User: The target is the transposase IS110-like N-terminal domain-containing protein from Bradyrhizobium, and the binder is a nanobody, numbered sequentially rather than by an antibody scheme.

Target: MMAQNEVVVVGIDVAKDKVDACIRSLSQRQTFPSTAEGQRALIRWLRKHKVGKAVMEASGGYERDWAKALRDARIEVRIVDPKRVRSFAPHPP

Starting nanobody: EVQLVESGGGLVQAGGSLRLSCVASGIIVSLNSMAWYRQPPGNERDWVATILRGGTLYADSVKGRFTVSRDNAKNTLYLQMNSLEPEDTATYYCWDLNRDIWGQGTLVTVSS

The two are predicted to dock like this:
Amino acid sequence: MMAQNEVVVVGIDVAKDKVDACIRSLSQRQTFPSTAEGQRALIRWLRKHKVGKAVMEASGGYERDWAKALRDARIEVRIVDPKRVRSFAPHPP
Amino acid sequence: EVQLVESGGGLVQAGGSLRLSCVASGIIVSLNSMAWYRQPPGNERDWVATILRGGTLYADSVKGRFTVSRDNAKNTLYLQMNSLEPEDTATYYCWDLNRDIWGQGTLVTVSS
């Protein structure tokens, strides 16, 4: 059966000092330090695996430098909001 | 239980060499991104190097003098430190980036 997913996608879990990258379609994972060297290493790894798109959650701003580095390397990046706890109306009872 | 145990620190004269070891249990060193950090006295931890499955990254201050390697049979990460300078004086820590687990550290003192 033909695969619908032509583009290889990486999921990126951003933390202060590292990112966890996972390419589920290829069963490839690697964790990179939050340094300029780590950004370049992530980009090389994504190109090696022919990744076309990255998805990462907003992470208090730590994601911004990563997203910029990827976009400057012409890798499409989608930043999604973390699942939110429901916004509460005041005094619902 | 995951543990990382550093060893090999000590007192060395400037220009000398040391090799640090980080013996791991509960993880497989070759599968994870592993790093060395150091904390100079009275300062914050500084990144030294990270070994990835595809290569090794070094801070500019140690490039050319320090080499990270691993021995998969012994599940051990190494830091070979050459041409040591007094500014390399620090407690050196091994870090498993994947598990976010740190060792206890090993002290390196470089005397002039």

Reply: All structures and binding outcomes here are computed predictions, not measurements.

User: Is it correct that the nanobody with L31->I + L57->I outperforms the start, our first baseline?

Reply: Incorrect; it is predicted to underperform badly. Binder L31 in CDR1 has no steady contact, while L57 in CDR2 rests against target P33, E37 and A41. The variant has no reliable placement, so the loss cannot be traced to either swap.

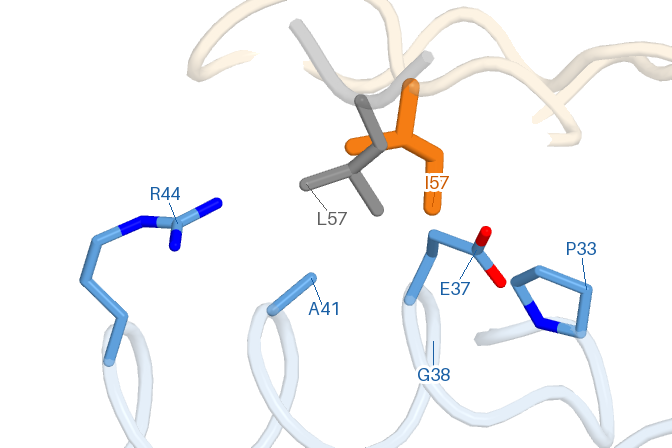
L57->I near target P33, E37 and A41, with the old side chain gray, the new one orange and target residues blue. The close-ups each come from a single predicted structure, whose polar contacts are dashed; the description keeps to bonds found in a majority of the models.

User: Choose one label for S33->L + L57->I: beneficial, detrimental or neutral.

Reply: Strongly detrimental in the prediction. Binder S33 in CDR1 lies against target T31 and hydrogen-bonds to its backbone. Leucine adds bulk and lacks the hydroxyl, which may be why no dependable complex emerges.

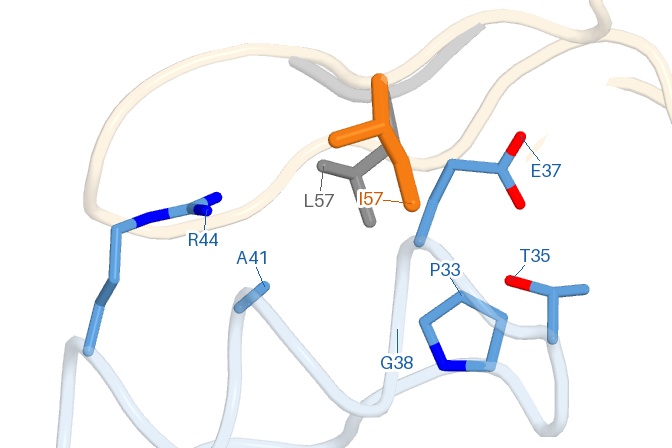
L57->I overlaid on the earlier pose, near target P33, E37 and A41.

User: Is the effect of L57->I + Y58->R on affinity positive, negative or null?

Reply: Positive, as modelled, and both swaps enter the baseline. I57 keeps leucine's contacts, and CDR2 position 58 only grazes target E37 before and after, though arginine may suit that acidic neighbor. Elsewhere, binder L52 gains contact with target Q30, and binder L97 with target F32. Neither swap can take sole credit.

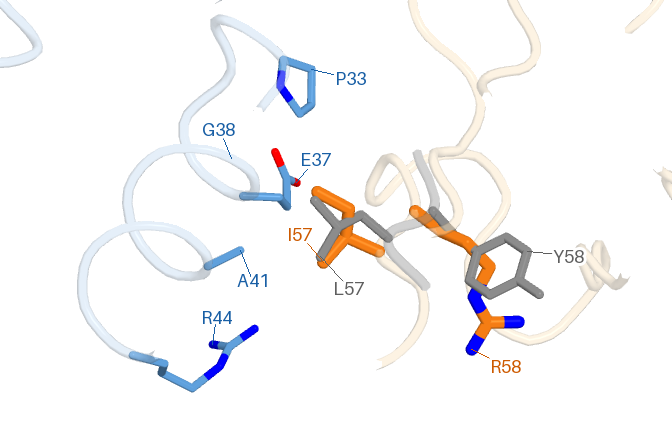
L57->I + Y58->R near target P33, E37 and A41.

User: Does S33->A + N98->D cost us any binding?

Reply: Yes, much predicted binding is lost. Binder S33 and CDR3 residue N98 both hydrogen-bond to target T31. Removing a hydroxyl and turning an amide into an acid could undo both bonds, but the variant's placement is uncertain.

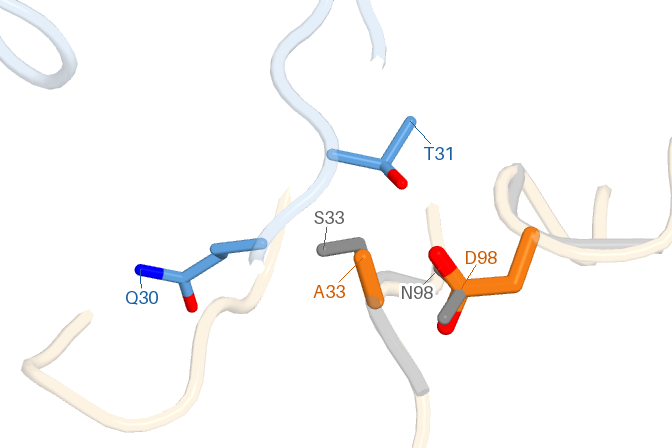
S33->A + N98->D overlaid on the earlier pose, near target Q30 and T31.

User: Does I57->K + N98->L tend to improve or spoil binding?

Reply: It is expected to spoil it severely, leaving no convincing fit. Lysine brings a charge to where I57 meets nonpolar target P33 and A41, and leucine's side chain cannot replace the hydrogen bond to target T31. Either could matter.

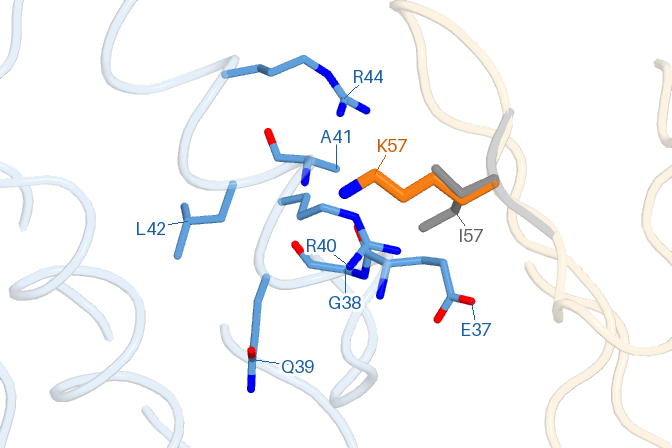
I57->K overlaid on the earlier pose, near target E37, A41 and R44.

User: Is it correct that I28->T + L31->I outperforms the baseline?

Reply: Incorrect; predicted performance is on par, so the baseline stays. Neither CDR1 position steadily touches the target before or after, which probably explains the tolerance. Both swaps from the first trial are thus tolerated in other company, and the contacts do not explain their joint loss.

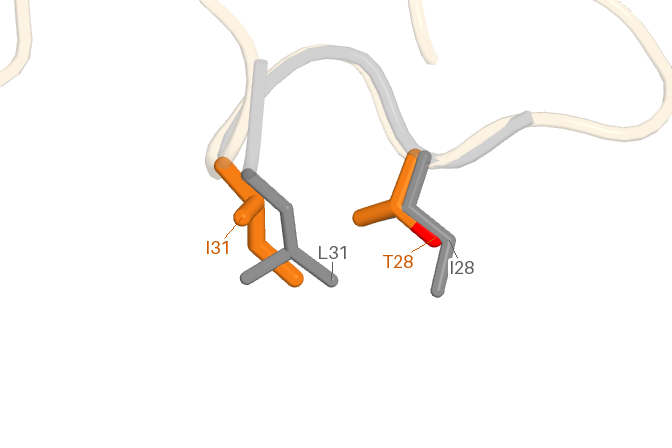
I28->T + L31->I, with no target residue close enough to draw.

User: Which label fits R53->K + L97->H: beneficial, detrimental or neutral?

Reply: Detrimental, by a wide predicted margin. In the baseline, CDR2 residue R53 hydrogen-bonds with target R29 and Q30. L97 in CDR3 nestles against target T31, F32 and P33 and makes a backbone hydrogen bond to target K18. Polar histidine may suit that patch poorly, and lysine may not reproduce arginine's bonding, but the new contacts are unresolved.

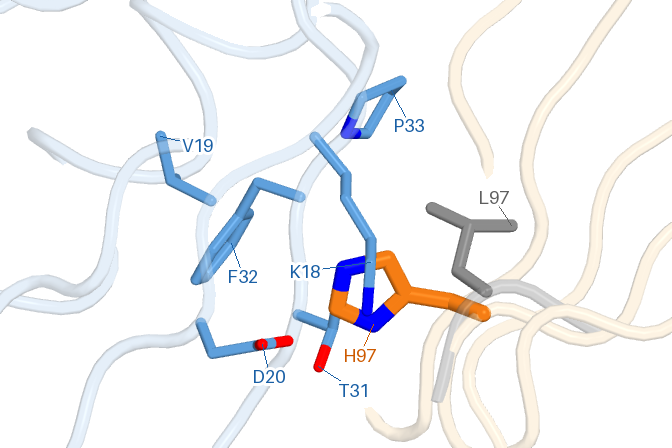
L97->H overlaid on the earlier pose, near target K18, T31, F32 and P33.

User: Is the effect of G54->A + R58->K positive, negative or null?

Reply: Sharply negative, as computed. These CDR2 positions only brush target Q30 and E37, respectively, before and after, so contacts do not explain it. The loop may need glycine's backbone freedom.

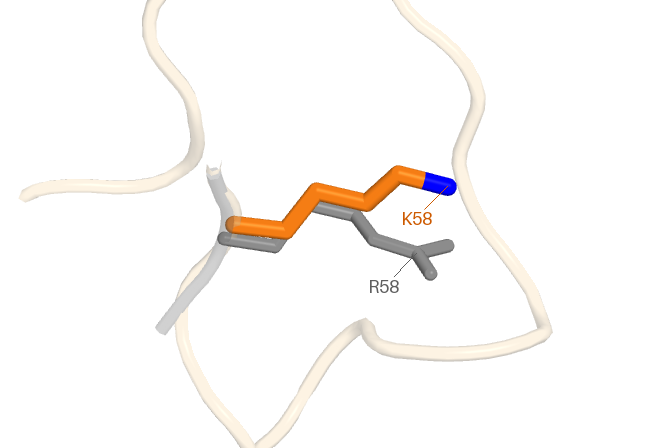
R58->K, with no target residue close enough to draw.

User: Does I57->F + W95->E cost us anything?

Reply: Yes, modelled binding falls steeply, with no trustworthy docking. W95 in CDR3 lays its broad ring against target D17 and K18. Glutamate gives up that surface and might repel target D17, while phenylalanine may crowd the space I57 fills.

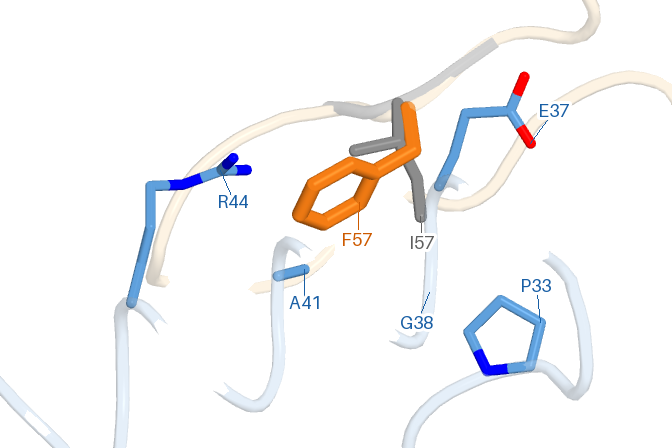
I57->F overlaid on the earlier pose, near target P33, E37 and A41.

User: Would I57->K + N98->D improve or spoil binding?

Reply: It is predicted to spoil it badly. Charges replace both the nonpolar contact at binder position 57 and the neutral amide bonding to target T31, and no clear arrangement results. Each swap appears in an earlier losing pair, but neither is isolated.

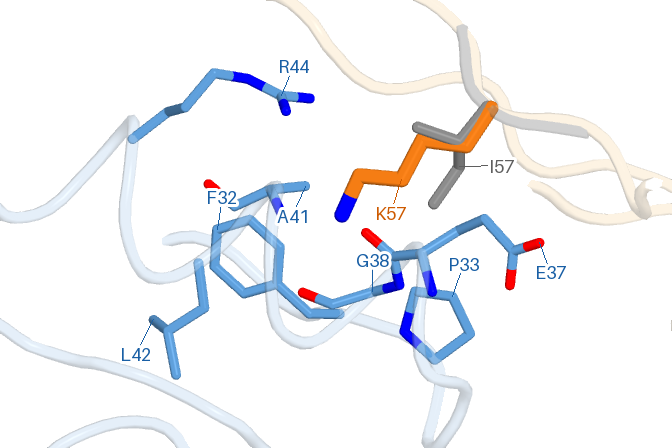
I57->K overlaid on the earlier pose, near target P33, E37 and A41.

User: Is it correct that R58->K + L97->M outperforms the baseline?

Reply: Correct; it is predicted to outperform it and becomes the new baseline. K58 still skims target E37. M97 keeps the backbone bond to target K18 and the contacts with target T31, F32 and P33, where its flexible chain may settle more snugly. Since R58->K is acceptable here, suspicion for the earlier loss shifts toward G54->A.

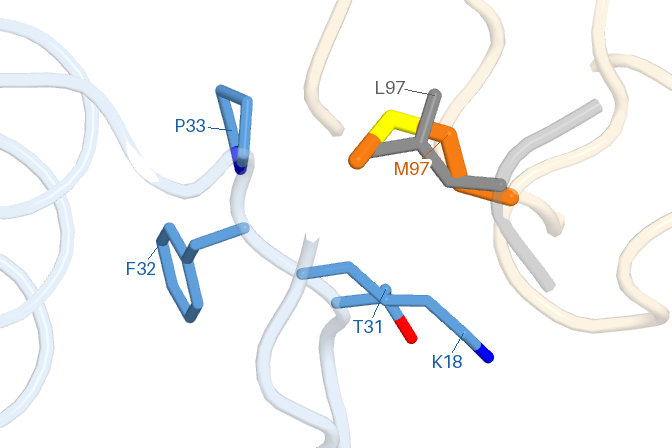
L97->M near target K18, T31, F32 and P33.

User: Label L52->Q + M97->V: beneficial, detrimental or neutral?

Reply: Heavily detrimental, by prediction. L52 in CDR2 leans on target Q30 and F32. Glutamine makes that contact polar, while short, branched valine may not reach as methionine does. Both could loosen the hold around target F32, although the variant cannot be placed with confidence.

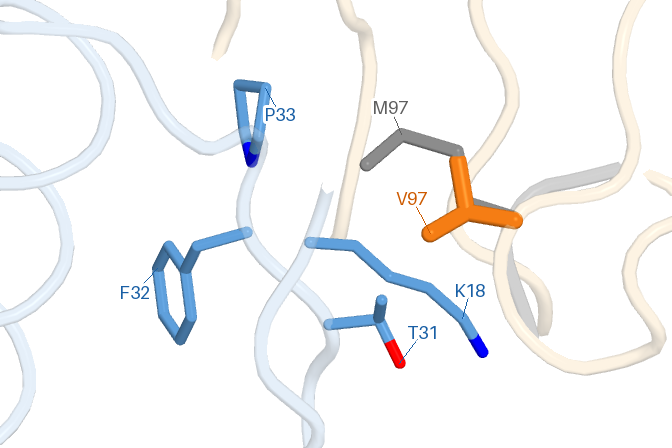
M97->V overlaid on the earlier pose, near target K18, T31, F32 and P33.

User: Is K58->H + N98->L positive, negative or null for affinity?

Reply: Negative, a plain predicted loss rather than a large one. H58 stays at the fringe of target E37 but is probably mostly uncharged. L98 loses the hydrogen bond to target T31 and makes a backbone one to target K18, which may not compensate.

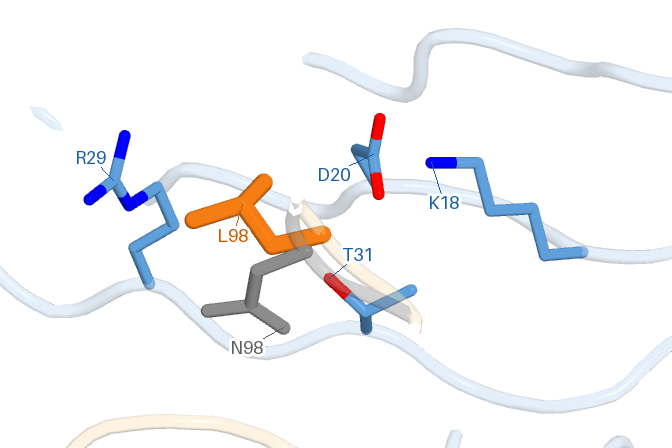
N98->L near target K18, D20, R29 and T31.

User: Does S33->Q + G54->S cost us binding?

Reply: Yes, the predicted loss is large. Yet Q33 keeps serine's interactions with target T31 and also reaches target Q30, which position 54 still only grazes. The contacts offer no explanation, though losing glycine again accompanies a steep drop.

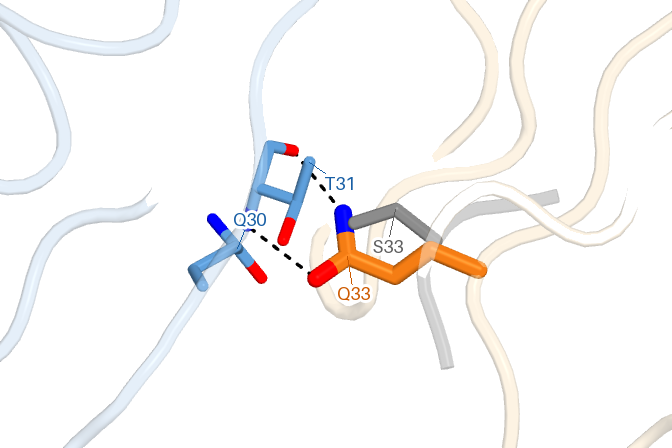
S33->Q near target Q30 and T31.

User: Does A59->S + M97->A tend to improve or spoil binding?

Reply: It greatly spoils computed binding, and the pose becomes uncertain. A59 in CDR2 hardly meets target E37, so the likelier cause is trimming M97 to a methyl group, leaving little to cover target T31, F32 and P33.

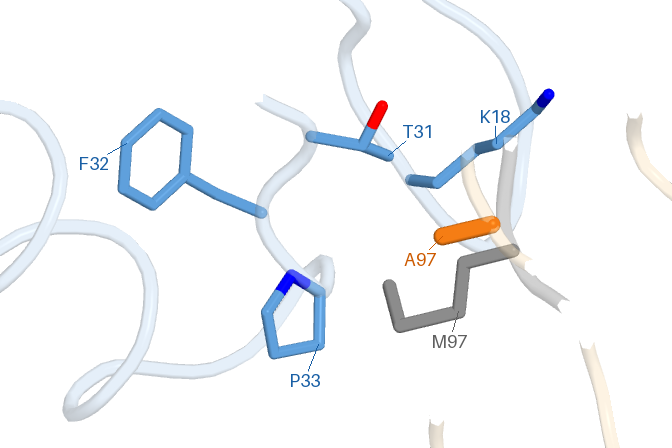
M97->A near target K18, T31, F32 and P33.

User: Is it correct that S33->N + T50->A outperforms the baseline?

Reply: Incorrect; it is predicted to fall far short, without a settled binding mode. Asparagine may fit less neatly than serine against target T31, and alanine shortens CDR2 residue T50, which touches target P33.

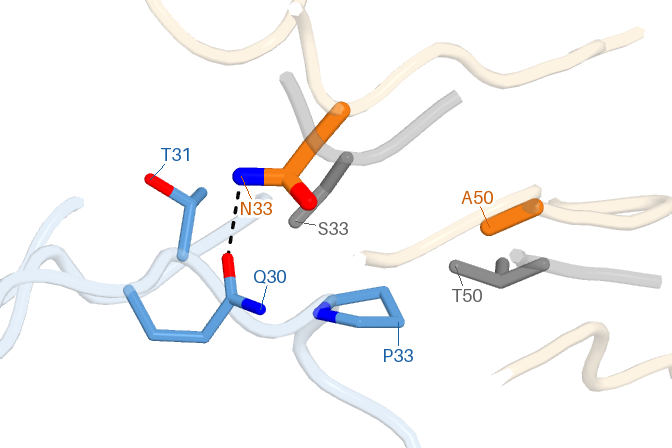
S33->N + T50->A near target Q30, T31 and P33.

User: Is A59->Y + M97->Y beneficial, detrimental or neutral?

Reply: Severely detrimental, as modelled. Large rings replace a small residue near target E37 and a flexible one against target T31, F32 and P33. Crowding is plausible, but there is no reliable complex to confirm it.

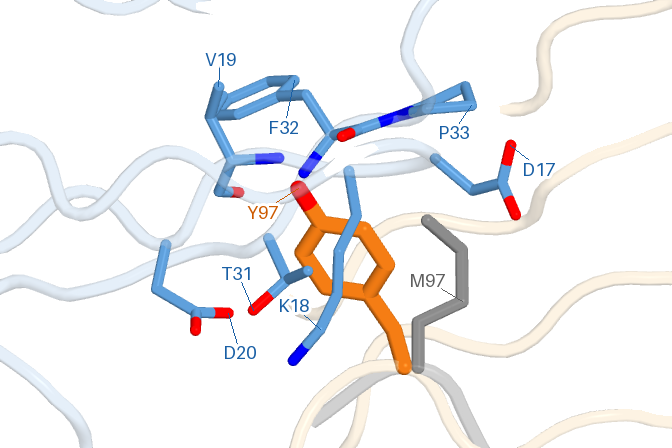
M97->Y overlaid on the earlier pose, near target K18, T31, F32 and P33.

User: Which design is best overall?

Reply: The one carrying L57->I + Y58->K + L97->M relative to the start. It is predicted to bind far better than the starting nanobody, with moderate confidence in its interface.

Final nanobody: EVQLVESGGGLVQAGGSLRLSCVASGIIVSLNSMAWYRQPPGNERDWVATILRGGTIKADSVKGRFTVSRDNAKNTLYLQMNSLEPEDTATYYCWDMNRDIWGQGTLVTVSS

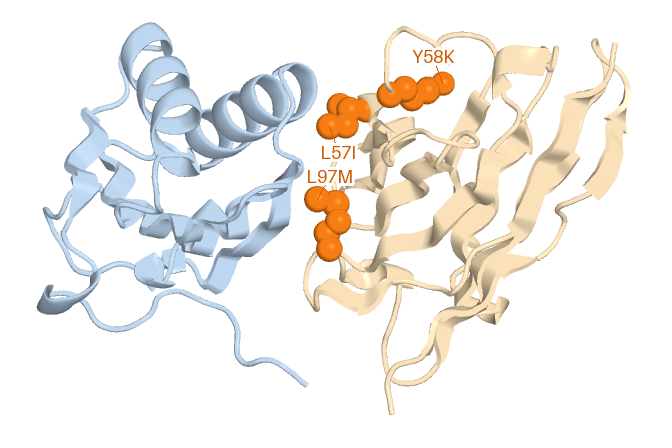
The final complex, with the target pale blue, the binder pale orange and side chains that differ from the start as orange spheres.

User: What does this target want from a binder?

Reply: The predictions favor medium-sized nonpolar side chains around target F32 and P33: methionine at binder position 97, leucine at 52 and isoleucine at 57, supported by T50 and framework W47. They also favor the small, neutral hydrogen-bonding residues S33 and N98 facing target T31. Binder W95 covers target D17 and K18, the backbone of binder R53 bonds to target Q30, and a positive residue at 58 may complement target E37.

They disfavor replacing binder S33, G54 or N98, putting lysine or a ring at 57, and using short or aromatic side chains at 97. Because every trial pairs two swaps, these preferences for single positions remain inferences.